Target: small ribosomal subunit protein bS20, from Dadabacteria bacterium.

Target sequence: MGLRTKSAQKKHRQNLKRRERNRFVTSTLKTKIKRYSEVVENEDIEQSQTLLKELVSLTDKAATKGVIHKKKASRYVSRFSKKLSDLSQSAGS

Starting minibinder: DEAFVAFVTGKTAELQGYLAALARLLADPEAGSAEGQRQIRKTRLRIDDTKYEIEDAYEDHQQELAEANQ

Structure prediction before any mutation:
Amino acid sequence: MGLRTKSAQKKHRQNLKRRERNRFVTSTLKTKIKRYSEVVENEDIEQSQTLLKELVSLTDKAATKGVIHKKKASRYVSRFSKKLSDLSQSAGS
Amino acid sequence: DEAFVAFVTGKTAELQGYLAALARLLADPEAGSAEGQRQIRKTRLRIDDTKYEIEDAYEDHQQELAEANQ
């Protein structure tokens, strides 16, 4: 009885810490996505390539840690890759 | 859930503004010029990004609701 109450409190604190870490990871990812979009808009291909590599790494890590679902991670990587591909084709014409 | 609704409402308004801007750019006689094409590309990128932000907001909101029920 007392162990259940203390175990429930410990589980609650662990869940709060996990949510805080997940929120930090997703907030960091959103900030980087916004930066990537700005750099692509400015047609800076080299910095866009650098930011894409960072974003793919962050997105894959988030999926591995269970912060985001693997299907969402795959969709994000597809979005990021297409944006750079479209910029590269536009710049080449 | 005021923050979620306010965010989506604001982004939807931004999206409508970008769509209207794109329509004007495409109708402009200078649409084929280098500057016209640059503005069209820029506007299309902002449209895509705004759509993604709205989609992601809905997905994040549904995940928050699922986690709150645990």
């Amino acid at each position: 009885m007392g162990l259940r109450t203390k175990s429930a409190q410990k589980k609650h604190r662990q869940n709060l810490k996990r949510r805080e870490r997940n929120r930090f990871v997703t907030s960091t990812l959103k900030t980087k996505i916004k930066r990537y979009s700005e750099v692509v808009e400015n047609e800076d291909i080299e910095q866009s390539q650098t930011l894409l590599k960072e974003l793919v790494s962050l997105t894959d890590k988030a999926a591995t840690k269970g912060v985001i679902h693997k299907k969402k991670a795959s969709r994000y990587v597809s979005r990021f890759s297409k944006k750079l591909s479209d910029l590269s084709q536009s710049a080449g014409s | 859930d005021e923050a979620f609704v306010a965010f989506v409402t604001g982004k939807t308004a931004e999206l409508q503004g970008y769509l209207a801007a794109l329509a004007r750019l495409l109708a402009d006689p200078e649409a084929g010029s280098a500057e016209g094409q640059r503005q069209i590309r820029k506007t299309r990128l902002r449209i895509d990004d705004t759509k993604y932000e709205i989609e992601d907001a809905y997905e994040d909101h549904q995940q928050e609701l699922a986690e709150a029920n645990q």

Every structure and outcome here comes from prediction, and no affinity has been measured.

## Step 1: positions 42 and 52

What happens when the binder's second helix takes two replacements, K to H at position 42 and Y to K at position 52?

Result: Predicted affinity decreases sharply. In the parent, the best design so far, K42 rests against target E41 and Y52 against target R79. The variant cannot be placed reliably. A lysine beside R79 could be repelled, but either replacement may be responsible.

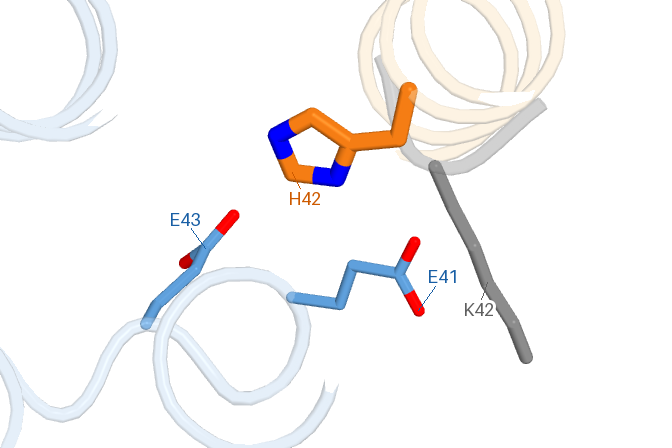
K to H at binder position 42 near target E41 and E43, with the old side chain gray, the new one orange and target residues blue. The close-ups each come from a single predicted structure, whose polar contacts are dashed; the text counts only contacts that most of the models share.

## Step 2: position 41

What does R to E at position 41, in the same helix, do?

Result: It is predicted to weaken binding. Binder R41 forms a salt bridge with target E43. The glutamate loses that pairing and sits near the target's negative D86, so repulsion probably replaces attraction.

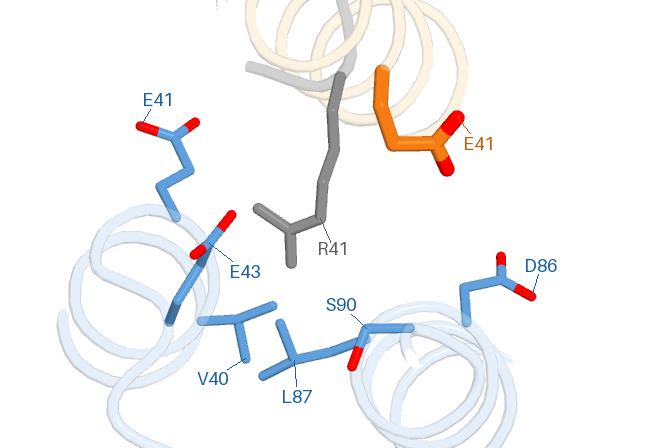
R to E at position 41, with target V40, E41, E43, D86, L87 and S90.

## Step 3: position 67

How does E to N at position 67, late in the second helix, fare?

Result: The replacement is predicted to be neutral, and the parent stays. Binder E67 only grazes target R19 and asparagine makes no lasting contact, so little seems to be at stake. Elsewhere, binder D56 gains a salt bridge to target R75, while binder D60 loses one to K30.

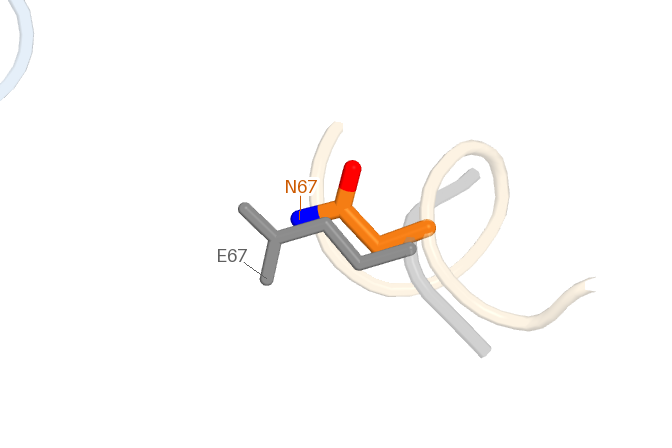
E to N at position 67, with the old binder laid onto the new pose and no target residue near enough to draw.

## Step 4: positions 56, 60 and 67

What follows from D to N at position 56, D to S at position 60 and E to L at position 67?

Result: The variant is far less likely to bind, by the model, and has no dependable pose. In the parent, D56 hydrogen-bonds to target Y76 and pairs with R79, while D60 pairs with K30 and K72. Removing three acids opposite a positive surface plausibly costs too much attraction.

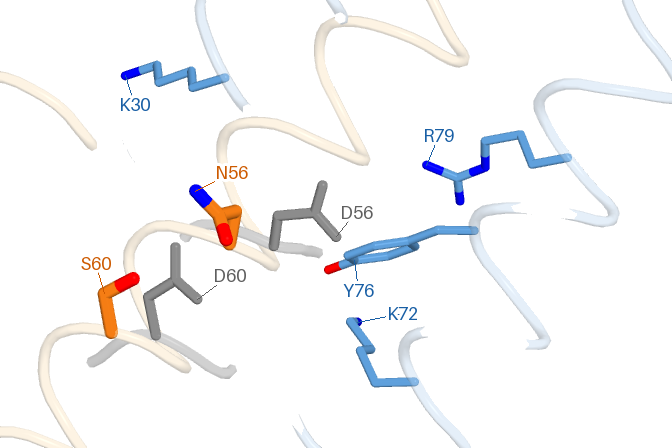
D to N at position 56 and D to S at position 60, with target K30, K72, Y76 and R79.

## Step 5: position 52

What is the effect of Y to D at position 52 alone?

Result: Predicted affinity holds about level, so the parent is retained. The aspartate still lies against target R79 and adds a salt bridge to it, while binder D60 loses its bridge to target K30. The two changes may offset each other, and the aromatic ring appears dispensable.

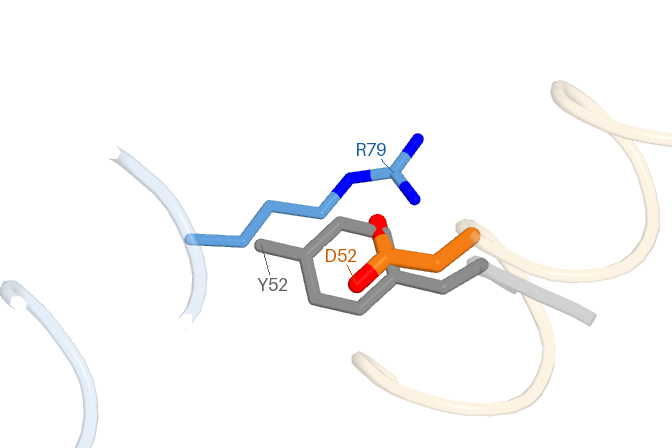
Y to D at position 52, with target R79.

## Step 6: positions 45, 56 and 63

How does the binder respond to L to W at position 45, D to F at position 56 and Q to R at position 63?

Result: Predicted affinity increases, and this variant becomes the parent. Binder L45 touches only target E41, whereas tryptophan spans V40, E41, K83 and L87. F56 gives up the aspartate's polar bonds to lie against target T26, L29, K30 and Y76. R63 hydrogen-bonds to the backbone of target V67, where glutamine had no stable partner.

The pose shifts, bringing binder Y52 against target Y76 and switching binder E59 from target R75 to K72. Burying more nonpolar surface is a likely benefit, though this step cannot apportion the credit.

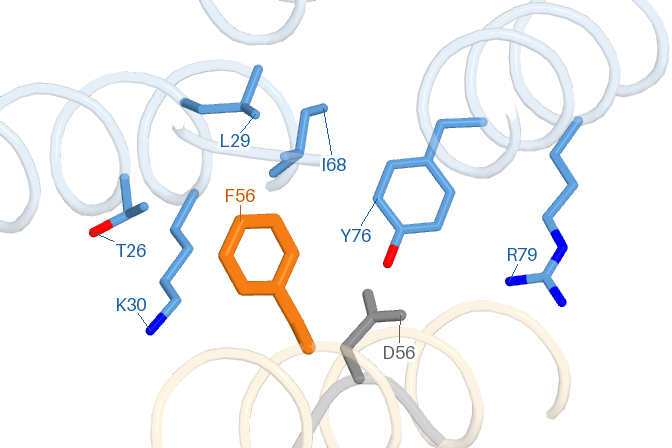
D to F at position 56, with target T26, L29, K30, I68, Y76 and R79.

## Step 7: position 46

What comes of R to H at position 46, in the second helix?

Result: The replacement is predicted to be deleterious. Binder R46 lies along target E41 and forms a salt bridge with it. Histidine, shorter and mostly uncharged, offers only a hydrogen bond, which suggests that charge or reach matters here.

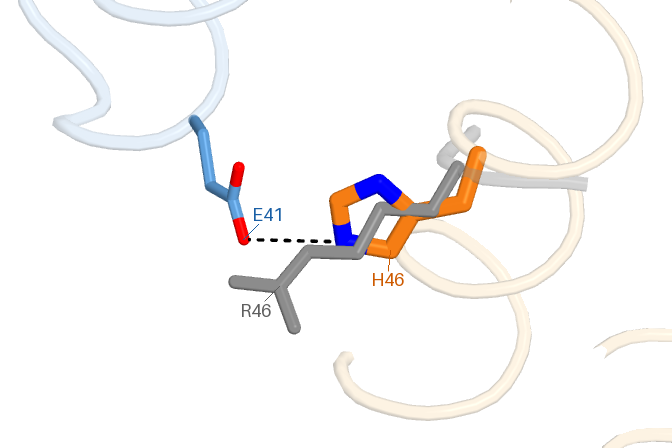
R to H at position 46, with target E41.

## Step 8: positions 46, 52 and 60

What about R to N at position 46, Y to L at position 52 and D to V at position 60?

Result: Together they are predicted to weaken binding greatly. Binder N46 hardly reaches target E41, and V60 exchanges the salt bridge with target K30 for contact with T26. Binder E59 also loses its bridge to K72. L52 extends its packing from target Y76 to R79 and F80, but that apparently cannot make up for the lost charge pairs.

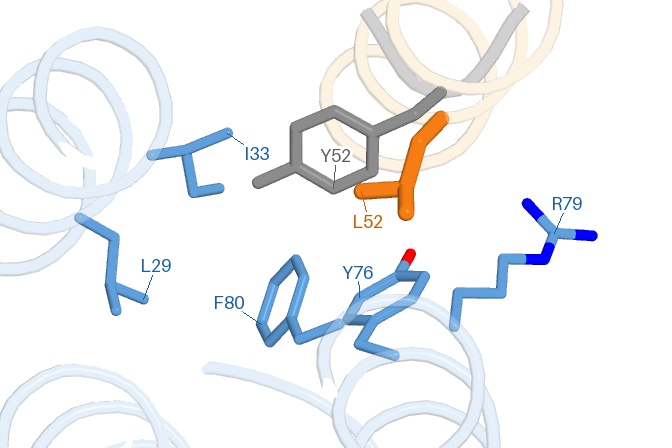
Y to L at position 52, with target L29, I33, Y76, R79 and F80.

## Step 9: positions 55 and 64

How do E to P at position 55 and E to M at position 64 affect the design?

Result: Predicted affinity decreases. Binder E55 pairs with target R75, while proline makes no lasting contact and may distort the second helix. Position 64 is only marginally in touch with the target before and after, so the proline is the likelier, though unproven, cause.

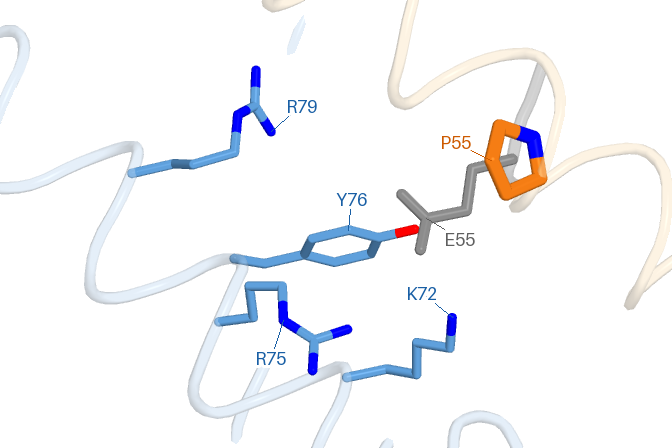
E to P at position 55, with target K72, R75, Y76 and R79.

## Step 10: position 64

What does E to R at position 64 do on its own?

Result: The model predicts essentially unchanged binding, and the parent remains. Binder E64 just brushes target R19 and R23. The new arginine rests against R23, where added contact may balance the repulsion between like charges.

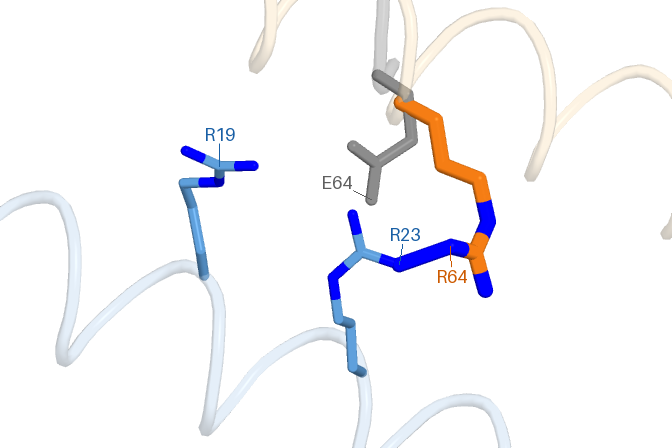
E to R at position 64, with target R19 and R23.

## Step 11: positions 46 and 67

What happens with R to Y at position 46 and E to D at position 67?

Result: This variant is less likely to bind, by the model. Binder Y46 touches and hydrogen-bonds to target E41 but cannot form a salt bridge. At position 67, the parent's bridge to target R19 gives way to one with R18. Since that is a like-for-like trade, the loss of R46 is the more plausible cause, in line with step 7.

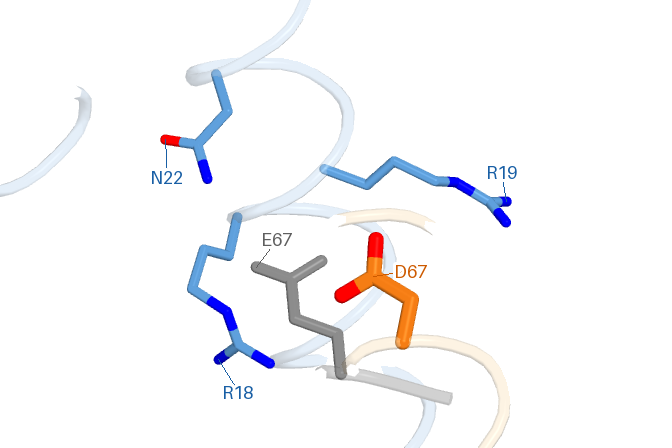
E to D at position 67, with target R18, R19 and N22.

## Step 12: positions 42, 56 and 63

What is the outcome of K to R at position 42, F to D at position 56 and R to E at position 63?

Result: The combination is predicted to be neutral and is not carried forward. The pose shifts, and binder D56 recovers its bonds to target Y76 and R79 in place of the ring's broad packing. E63 loses the backbone bond to target V67, while R42, unlike the loosely touching lysine, bonds to the backbone of target E41. W45 remains and adds contact with target D86, hinting that it supplies much of the gain in step 6.

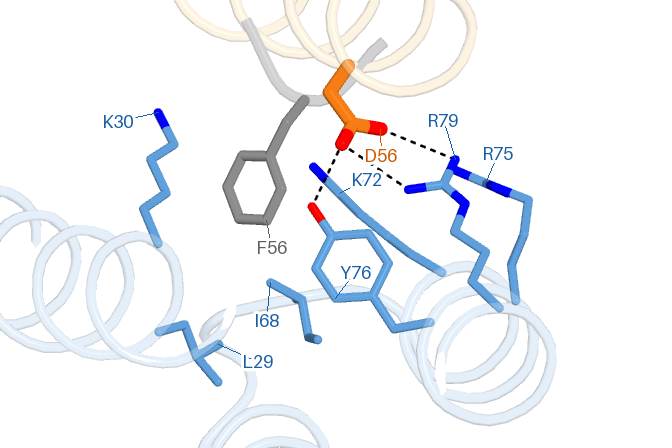
F to D at position 56, with target L29, K30, I68, K72, R75, Y76 and R79.

## Step 13: positions 52 and 59

Where do Y to R at position 52 and E to L at position 59 lead?

Result: Predicted affinity decreases steeply, and no trustworthy pose emerges. In the parent, Y52 leans on target Y76 and E59 pairs with target K72. The replacements remove an acid and add a positive charge near target R79. This echoes step 1, though neither step tests the basic residue alone.

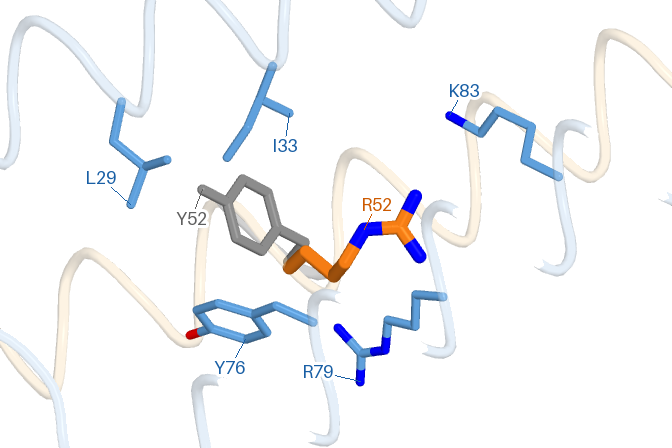
Y to R at position 52, with the variant laid onto the parent's pose and target L29, I33, Y76, R79 and K83 drawn.

## Step 14: position 52

How does Y to M at position 52 fare?

Result: It is predicted to strengthen binding and is carried forward. Where tyrosine rests on target Y76 alone, methionine contacts I33, Y76, R79 and F80. Its flexible, nonpolar chain probably fits this largely hydrophobic patch better than a rigid ring does. Binder D48 also gains a backbone hydrogen bond with target R79.

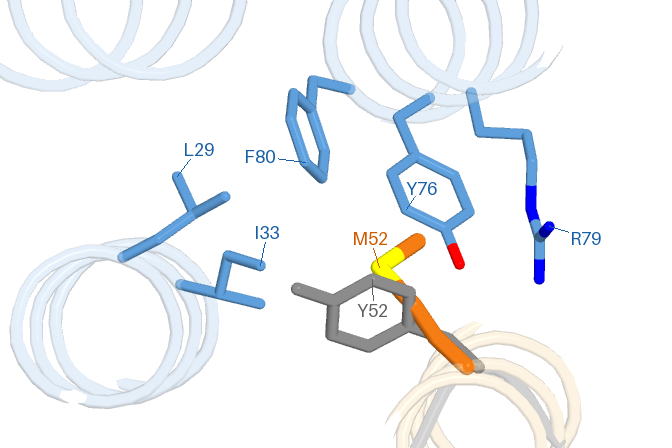
Y to M at position 52, with target L29, I33, Y76, R79 and F80.

## Step 15: positions 14 and 67

What do E to L at position 14, in the first helix, and E to W at position 67 bring?

Result: The pair is predicted to be beneficial, giving a new parent. Binder W67 gives up the glutamate's salt bridge with target R19 but lies against both L16 and R19, and binder E64 takes over the bridge. Position 14 has no stable target contact with either residue. The tryptophan is thus the more evident explanation, though an effect of L14 on the fold cannot be excluded.

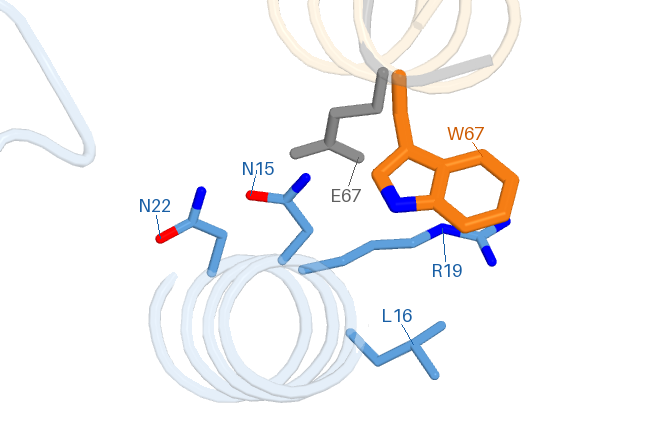
E to W at position 67, with target N15, L16, R19 and N22.

## Step 16: position 42

What does K to R at position 42 do by itself?

Result: Predicted affinity stays much the same, and the parent keeps K42. The lysine skims target E41 and E43, while arginine forms a salt bridge with E41. Binder R46 already pairs with that glutamate, so a second partner may add little.

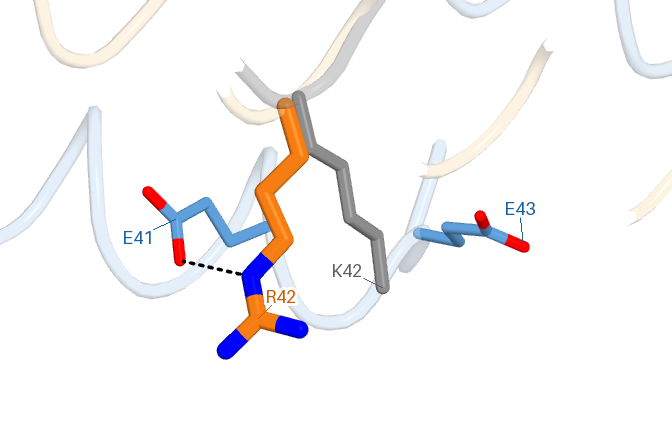
K to R at position 42, with target E41 and E43.

## Step 17: positions 56 and 67

What follows from F to D at position 56 with W to E at position 67?

Result: These reversions are predicted to be deleterious. Binder D56 bonds to target K72 and Y76 but gives up the ring's contacts with T26, L29, K30 and I33. E67 loses target L16 and scarcely meets R19, and binder D48 and E64 each lose a salt bridge. Reduced packing is a reasonable explanation, although step 12 cautions against blaming position 56 alone.

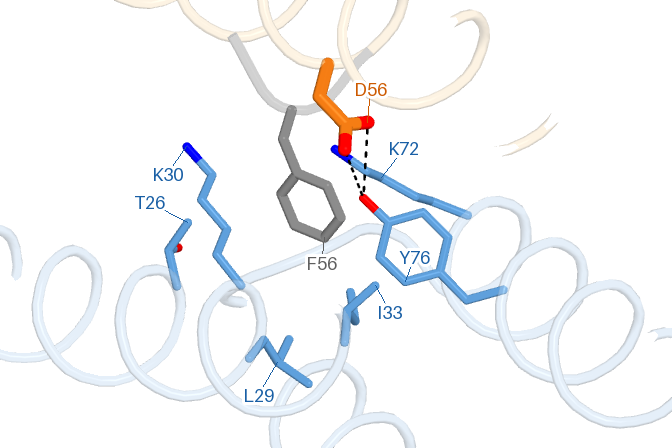
F to D at position 56, with target T26, L29, K30, I33, K72 and Y76.

## Step 18: positions 63 and 70

What is the effect of R to V at position 63 and Q to D at position 70, the binder's C-terminal residue?

Result: The model makes binding much less likely and finds no reliable placement. In the parent, R63 hydrogen-bonds to the backbone of target V67, and Q70 to target N15. Both bonds may be lost, but R63 is replaced without net cost in step 12, so the contacts do not fully explain the drop.

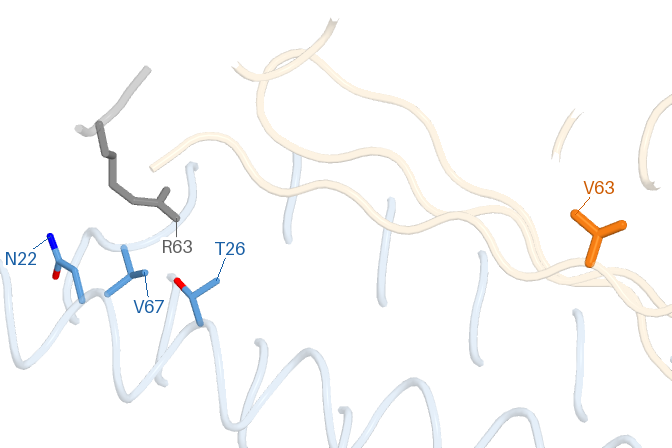
R to V at position 63, with the variant laid onto the parent's pose and target N22, T26 and V67 drawn.

## Step 19: positions 48, 55 and 56

How do D to G at position 48, E to M at position 55 and F to Y at position 56 play out?

Result: A large decrease in affinity is predicted. Binder G48 loses both bonds to target R79, and M55 loses the glutamate's links to R75, R79 and Y76. Y56 keeps only Y76 of the phenylalanine's five target neighbors, and binder M52 slips off I33 and F80. Charge pairing and packing suffer together, so no single replacement can be blamed.

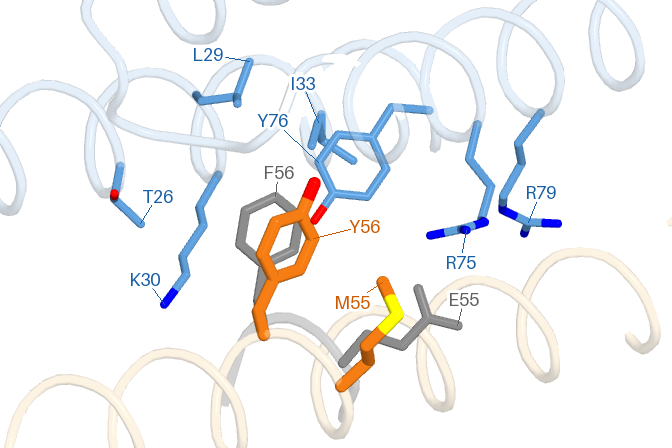
F to Y at position 56 and E to M at position 55, with target T26, L29, K30, I33, R75, Y76 and R79.

## What this target wants from a binder

The best design is the parent from step 15, carrying L14, W45, M52, F56, R63 and W67. It has a confidently modelled interface and is predicted to bind far better than the starting design.

Final sequence: DEAFVAFVTGKTALLQGYLAALARLLADPEAGSAEGQRQIRKTRWRIDDTKMEIEFAYEDHQRELAWANQ

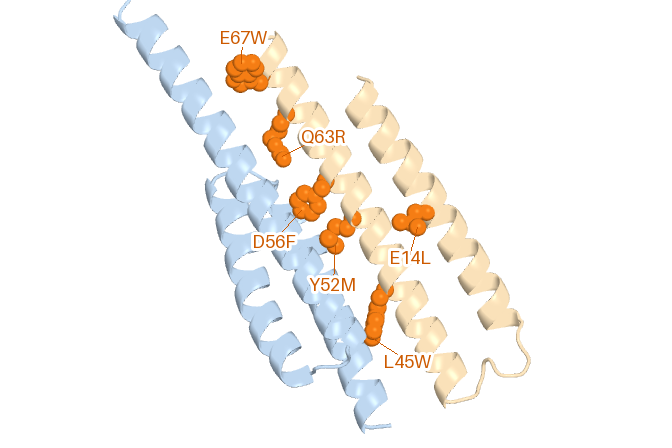
The final complex, with the target pale blue, the binder pale orange and side chains that differ from the start as orange spheres.

The predictions favor large nonpolar side chains along the binder's second helix. W45 covers the target around V40, K83 and L87, M52 fits among I33, Y76 and F80, F56 lies against T26, L29 and Y76, and W67 reaches L16 and R19. Of these, only M52 shows its benefit in isolation.

Around that packing, the predictions favor complementary charge. Binder D48, D49, E55, E59, D60 and E64 pair with the target's arginines and lysines, and D49 also hydrogen-bonds to S37. The target's acidic patch at E41, E43 and D86 instead suits arginines, especially at binder positions 41 and 46. Binder R63 and Q70 add hydrogen bonds whose separate worth is uncertain.

The model disfavors an acid at position 41 and every tested replacement of R46. With less certainty, because these come in combinations, it also disfavors a basic residue at position 52, proline at position 55, the joint replacement of R63 and Q70, and removal of several acids at once.